The target was a toxin of the RelE/ParE family, from a type II toxin-antitoxin system of a Flavobacteriales bacterium.

Target sequence: MLIIKPEALEEIRQAHLWYAVQQPGLGDRSREDLRACLQFVVDNPPGFAERKKPYRAALLERFPYVVWYAIEGHDVVVYRVRHEKQRPIRRFSDR

Its binding site combined an exposed strand (Met1 to Ile4), neighbouring Asp75, and a helical face where hydrophobic Leu9, Ile12 and Leu34 lay among charged Glu10, Arg13, Arg31 and Arg35.

Starting minibinder, 91 residues: MKKLFEKFKKALKIFFAIFFSDDKELKEKAKKAYEKIKKEPKDLEEVKEEISEKTAKKLKKYGVKRLFVIKLGGITIFVDEDGTLYIDFNQ

Folding the sequences together gives this model.
Amino acid sequence: MLIIKPEALEEIRQAHLWYAVQQPGLGDRSREDLRACLQFVVDNPPGFAERKKPYRAALLERFPYVVWYAIEGHDVVVYRVRHEKQRPIRRFSDR
Amino acid sequence: MKKLFEKFKKALKIFFAIFFSDDKELKEKAKKAYEKIKKEPKDLEEVKEEISEKTAKKLKKYGVKRLFVIKLGGITIFVDEDGTLYIDFNQ
Repeated sequence: MLIIKPEALEEIRQAHLWYAVQQPGLGDRSREDLRACLQFVVDNPPGFAERKKPYRAALLERFPYVVWYAIEGHDVVVYRVRHEKQRPIRRFSDR
Repeated sequence: MKKLFEKFKKALKIFFAIFFSDDKELKEKAKKAYEKIKKEPKDLEEVKEEISEKTAKKLKKYGVKRLFVIKLGGITIFVDEDGTLYIDFNQ
């Protein structure tokens, strides 16, 4: 399964809104880049390095966002989706 | 209960924004399935009749007690009481 935590869902929503306000069509392009990233991670869970154990960091190809995820058995759990220039994550999840 | 349903609607909207940019057939299926969803989540025991035993055991291991479920052909989507989105590609 692909699992997306509520903090990551909100961060995805905010990123989309931010890009949509900047330029027509930019929100859609950022979303497509995120989808491609998530699809690659689901297909190849170990494909990105553990930048903060046990969390792996998948960088989007065209947009400066990082998908922070972990592998739970056969599942991918997305904890955060952060701009790469945001402050370091102190806490990935309450659970 | 309205608060949980709003979390479900949010998660579902984000799911469609990510995965279904122009799939009209899947959007229509989702619309029909959404219209049949009760505004209250189901207990995991109720959902076990709609999903595989493997998936049900996994959701229980994650501590899921109540959830919303939508089946979209080859994809099943769950949203729990915390607003966590689970996407089962039925693989």

The binder's third strand paired with the target strand, its first helix covered the helical face, and its fourth helix reached target Met1 and Asp75. All structures here were computed, and every effect on binding was a model's judgement of the interface, not a measurement.

## Design 1

With Ile18Leu, Phe19Met and Val69Leu, predicted binding was reduced. Binder Ile18 had nestled against target Ile12, Leu34 and Arg35, but none of the new side chains kept a consistent contact. Binder Ala17 also lost its backbone hydrogen bond to target Arg31, suggesting a poorly seated first helix.

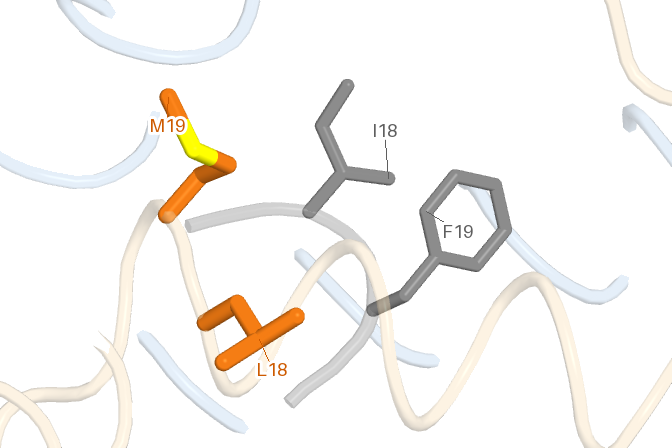
Ile18Leu and Phe19Met, with the old binder overlaid on the new pose (old side chains gray, new orange); target residues, blue in close-ups, are too distant to appear. In every panel, a dashed line is a polar contact in that particular model; a bond that most other predictions lack is treated as absent in the text.

## Design 2

Leu59Met, Gly83Ala and Tyr86Arg were expected to hurt. Binder Met59 gained packing on target Met1, and Arg86 kept the tyrosine's contacts with target Met1 and Ile3. However, binder Lys10 lost its salt bridge to target Glu10, and the charged arginine may have suited its greasy neighbours poorly.

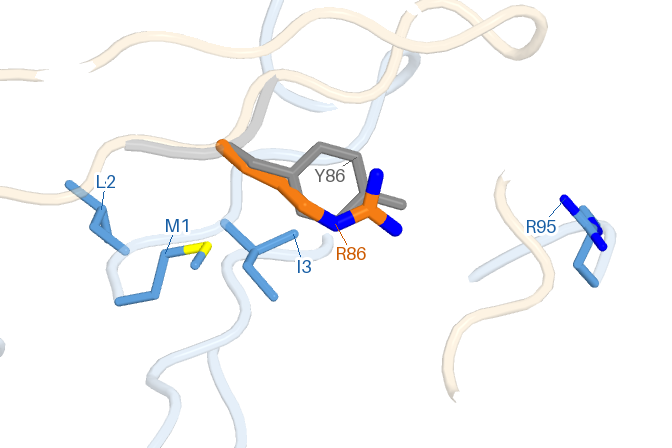
Tyr86Arg with target Met1, Leu2, Ile3 and Arg95.

## Design 3

Thr55Trp, Leu59Tyr and Thr84Asn were expected to give a far weaker binder. No reliable pose emerged, so contacts could not explain it. Binder positions 55 and 59 had only brushed target Met1, and two large rings there may have been too bulky.

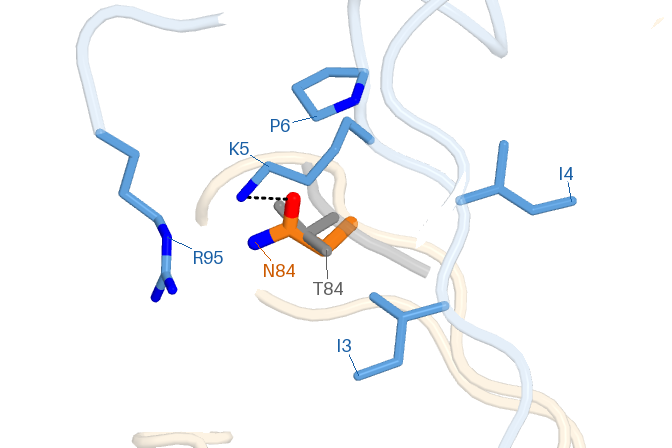
Thr84Asn with target Ile3, Ile4, Lys5 and Pro6.

## Design 4

Phe19Asp, Tyr62His and Thr84Trp reduced predicted binding. Binder Trp84 extended its reach from target Lys5 to Ile3 and Pro6, but the shorter His62 lacked the tyrosine's hydrogen bond to target Asp75. Binder Ile18 also left target Ile12 and Leu34, perhaps disturbed by the new charge beside it.

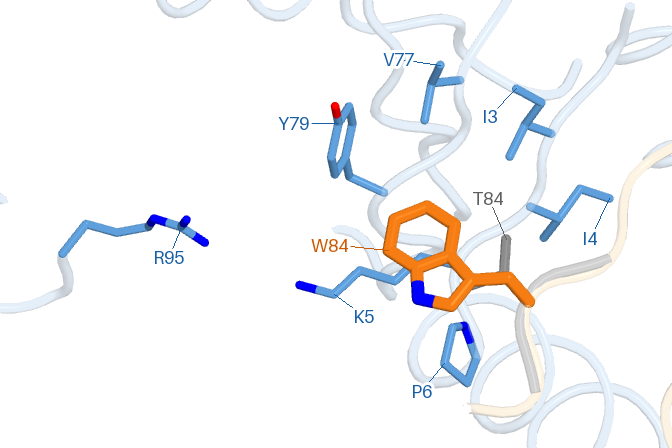
Thr84Trp with target Ile3, Lys5 and Pro6.

## Design 5

After Phe19Asn, Leu59Ile and Asp82Gln, predicted binding was sharply reduced. Neutral Gln82 touched target Arg95 without the former salt bridge, and the whole binder shifted. Its Phe5 and Phe8 found new contacts, while its Lys10 left target Glu10 and its Ile14 left target Leu9.

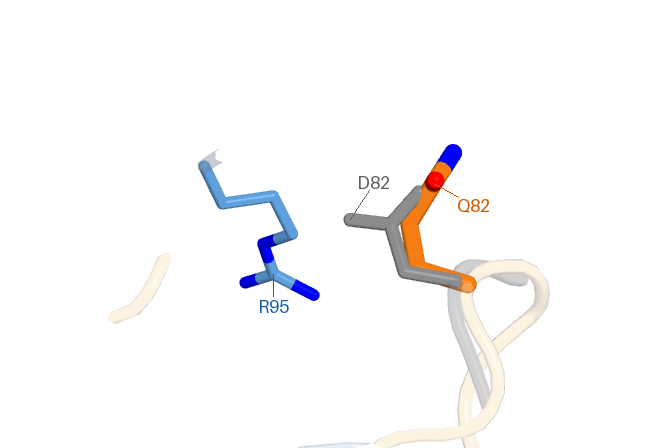
Asp82Gln with target Arg95.

## Design 6

Lys10Glu, Ile18Leu and Ser21Lys left predicted binding essentially unchanged. Charge reversal at binder position 10 removed both the salt bridge to target Glu10 and a like-charge approach to target Arg13. Binder Leu18 retained only target Leu34, while Lys21 paired with target Glu32, so gains and losses may have cancelled.

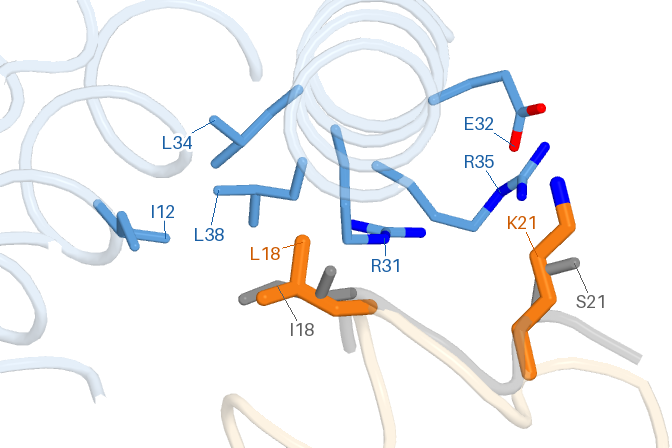
Ile18Leu and Ser21Lys with target Ile12, Arg31, Glu32 and Leu34.

## Design 7

Ile18Phe, Asp80Met and Phe89Tyr were expected to hurt badly. Binder Phe18 still met target Ile12 and Leu34, and Tyr89 added target Val42, but binder Leu85 and Asp88 lost their packing on the target strand. These modest changes did not explain so large a drop.

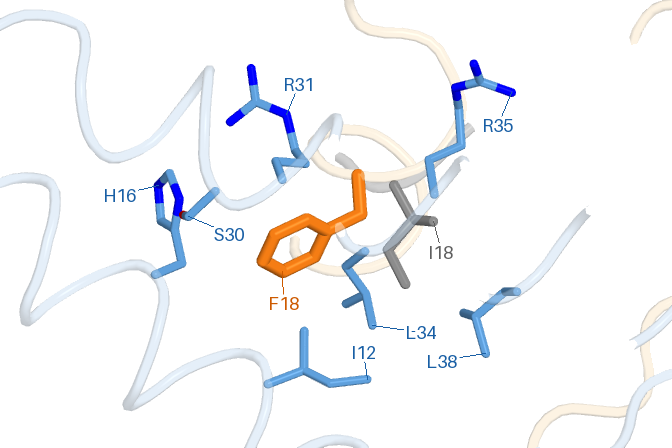
Ile18Phe with target Ile12, Arg31 and Leu34.

## Design 8

The design with Leu4Ala, Ala17Asn and Asp82Glu was expected to be a stronger binder. Its Asn17 kept the backbone hydrogen bond to target Arg31, and the longer side chain reached target His16. Binder Glu82 gave up the salt bridge to target Arg95, and Ala4 made no lasting contact. No swap could be credited alone, and all three were carried forward in the best design so far.

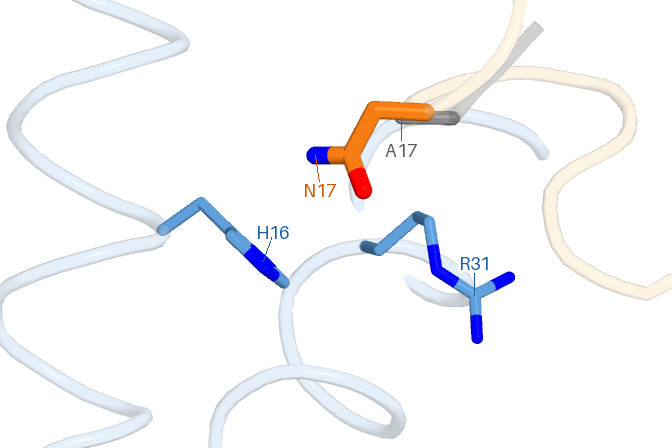
Ala17Asn with target His16 and Arg31.

## Design 9

Ala11Pro, Ile14Val and Asn17Ser were expected to hurt. One carbon shorter, binder Val14 lost target Leu9 and Ile12, keeping only Arg13, and binder Ser17 no longer reached target His16. Pro11 did contact target Leu9, but proline lacks the amide hydrogen that a helix needs.

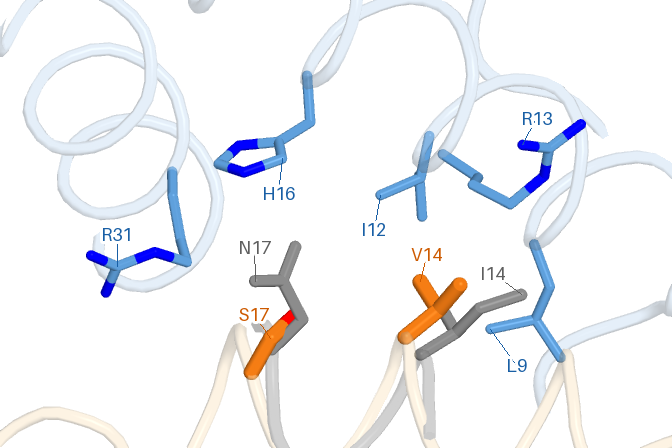
Ile14Val and Asn17Ser with target Leu9, Ile12, Arg13 and His16.

## Design 10

Predicted binding was reduced by Asn17Gly, Thr55Phe and Glu82Asp. Binder Asp82 restored the salt bridge to target Arg95, evidently not enough to compensate. Gly17 had no side chain to offer target His16, and Phe55 lost the threonine's light touch on target Met1.

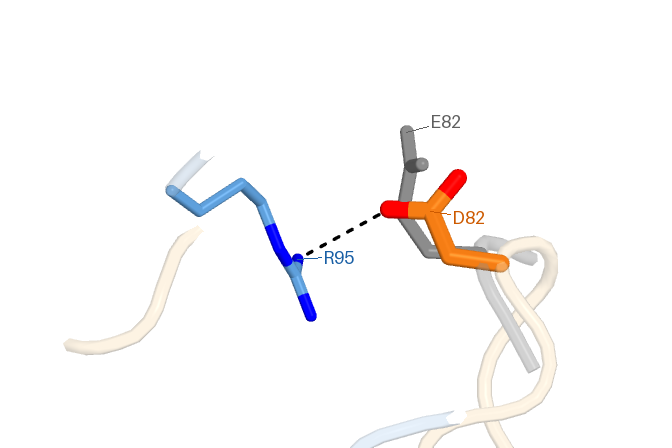
Glu82Asp with target Arg95.

## Design 11

With Lys10Arg, Phe19Val and Phe89Thr, predicted binding held steady. Binder Arg10 reproduced the lysine's pairing with target Glu10. Val19 met target Ile12 and made a backbone hydrogen bond to target Arg35, while Thr89 surrendered only marginal contacts. Neither aromatic ring appeared essential.

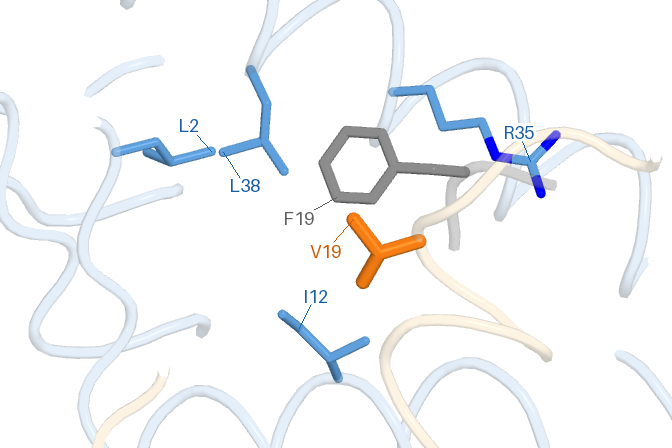
Phe19Val with target Leu2, Ile12, Arg35 and Leu38.

## Design 12

Asn17Gly, Lys58Ile and Glu82Leu were expected to make little difference. Binder Ile58 kept target Met1 but could not form a salt bridge to target Asp75; binder Lys61 took over that pairing, which may have masked the loss. Gly17 again missed target His16, suggesting that contact was dispensable.

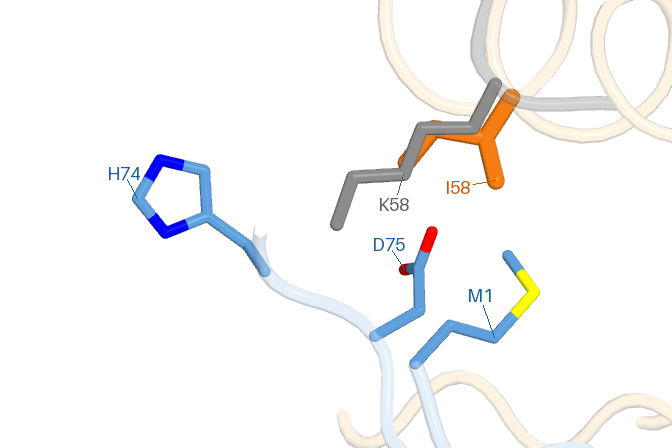
Lys58Ile with target Met1, His74 and Asp75.

## Design 13

Gly83Leu, Tyr86Phe and Phe89Leu were expected to yield a weaker binder. Its Phe86 added target Met1, but Leu83 and Leu89 hardly engaged the target. The first helix lost its links from Lys10 to target Glu10, Ile14 to target Leu9, and Asn17 to target Arg31, as though it had slid.

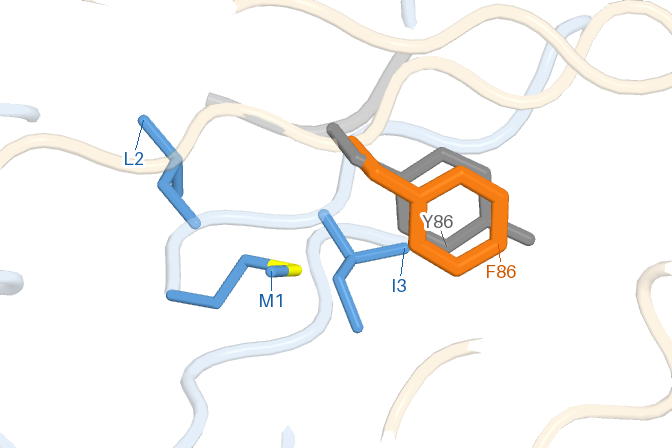
Tyr86Phe with target Met1, Leu2 and Ile3.

## Design 14

Ile18Leu, Phe19Met and Ser21Lys improved predicted binding. Binder Leu18 preserved the packing on target Ile12, Leu34 and Arg35 and took over from Asn17 the backbone hydrogen bond to target Arg31. Met19 added one to target Arg35, and Lys21 formed a salt bridge with target Asp28, despite lying near positive Arg31.

The first two swaps had made no stable contact in design 1, so their fit apparently depended on the surrounding sequence. All three were kept, making this the best design so far.

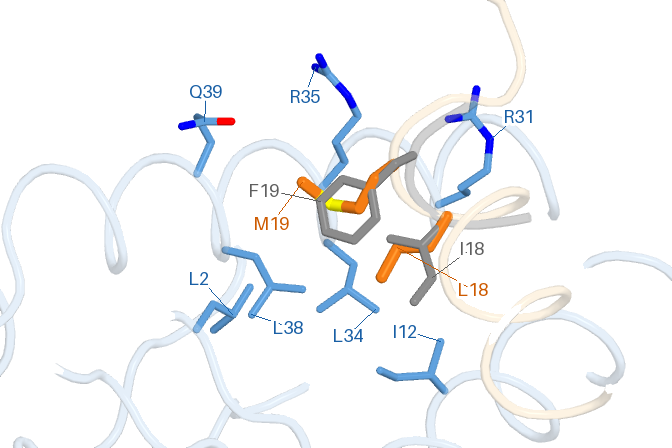
Ile18Leu and Phe19Met with target Ile12, Arg31, Leu34 and Arg35.

## Design 15

Predicted binding was about the same with Ala56Val, Lys60Glu and Tyr86Phe. Binder positions 56 and 60 stayed off the interface. Phe86 held target Ile3 and added Met1, so the tyrosine's hydroxyl seemed unnecessary, and this swap probably had not caused the decline in design 13.

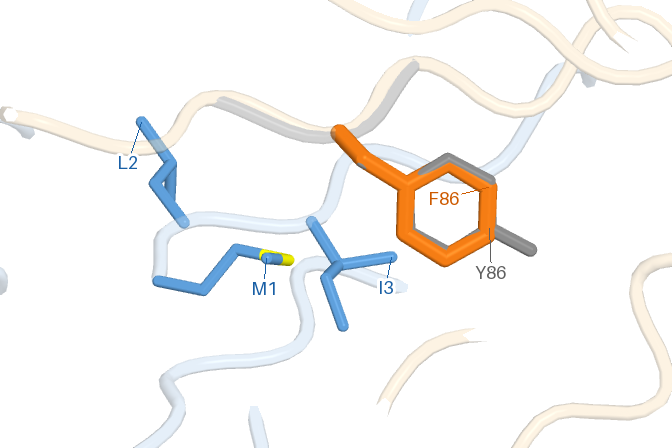
Tyr86Phe with target Met1, Leu2 and Ile3.

## Design 16

Lys10Tyr, Leu59Met and Leu85Ile were expected neither to help nor to hurt. Binder Tyr10 replaced the salt bridge with hydrogen bonds to target Glu10 and Arg13, and Met59 leaned on target Met1. Ile85 preserved both the backbone pairing with target Ile4 and the packing on Ile4 and Leu9.

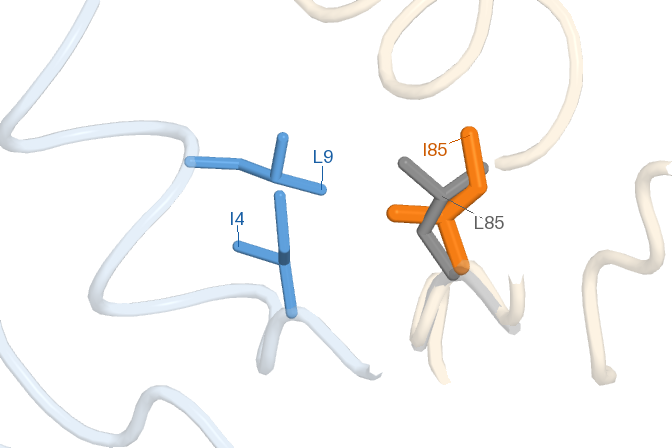
Leu85Ile with target Ile4 and Leu9.

## Design 17

With Ala11Leu, Leu59Lys and Ile87Val, the design was expected to be a much weaker binder. Its Val87 kept the backbone pairing with target Leu2 but lost the side-chain packing, and Lys59 left target Met1. Binder Leu11 took target Leu9, possibly displacing Ile14, which lost that contact, while Lys10 parted from target Glu10.

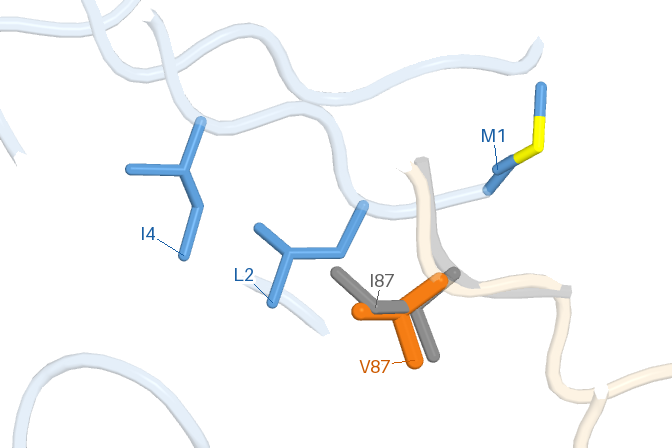
Ile87Val with target Met1, Leu2 and Ile4.

## Design 18

Asn17Ala, Lys21Pro and Gly74Asp left predicted binding roughly unchanged. Binder Pro21 still rested on target Arg31, losing both the attraction to target Asp28 and the repulsion from Arg31, which may have balanced. Asn17 had by then been peripheral, and Asp74 lay outside the interface.

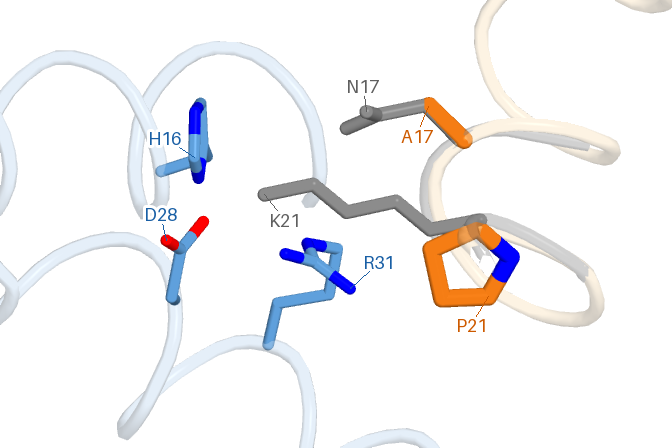
Lys21Pro and Asn17Ala with target His16, Asp28 and Arg31.

## What the target wanted

Design 14 was the best overall, with a confidently modelled interface and stronger predicted binding than the start. It carried Leu4Ala, Ala17Asn, Ile18Leu, Phe19Met, Ser21Lys and Asp82Glu.

Final sequence: MKKAFEKFKKALKIFFNLMFKDDKELKEKAKKAYEKIKKEPKDLEEVKEEISEKTAKKLKKYGVKRLFVIKLGGITIFVDEEGTLYIDFNQ

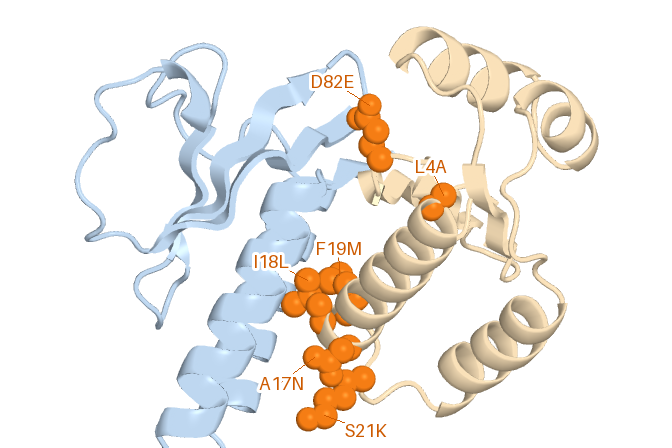
The final complex, with the target pale blue, the binder pale orange and side chains changed from the start as orange spheres.

The predictions favored a binder strand paired with target Ile4 and Leu2, with leucine or isoleucine at position 85, an aromatic ring at 86 and isoleucine at 87. On the first helix, they favored Ile14 against target Leu9 and Ile12, and leucine or isoleucine at 18 against target Ile12 and Leu34. Every design that separated binder Ile14 from target Leu9 had reduced predicted binding.

Around this core, the predictions favored backbone hydrogen bonds to target Arg31 and Arg35, a nonpolar binder residue at 19, and binder Tyr62 with a nearby lysine at target Asp75. Binder positions 10, 17, 21 and 82 tolerated varied chemistry.

The swaps to avoid, though always tested alongside others, were those shortening binder residues 14 or 87, enlarging 11 or 83, making 19 polar, or placing aromatic rings at 18, 55 or 59.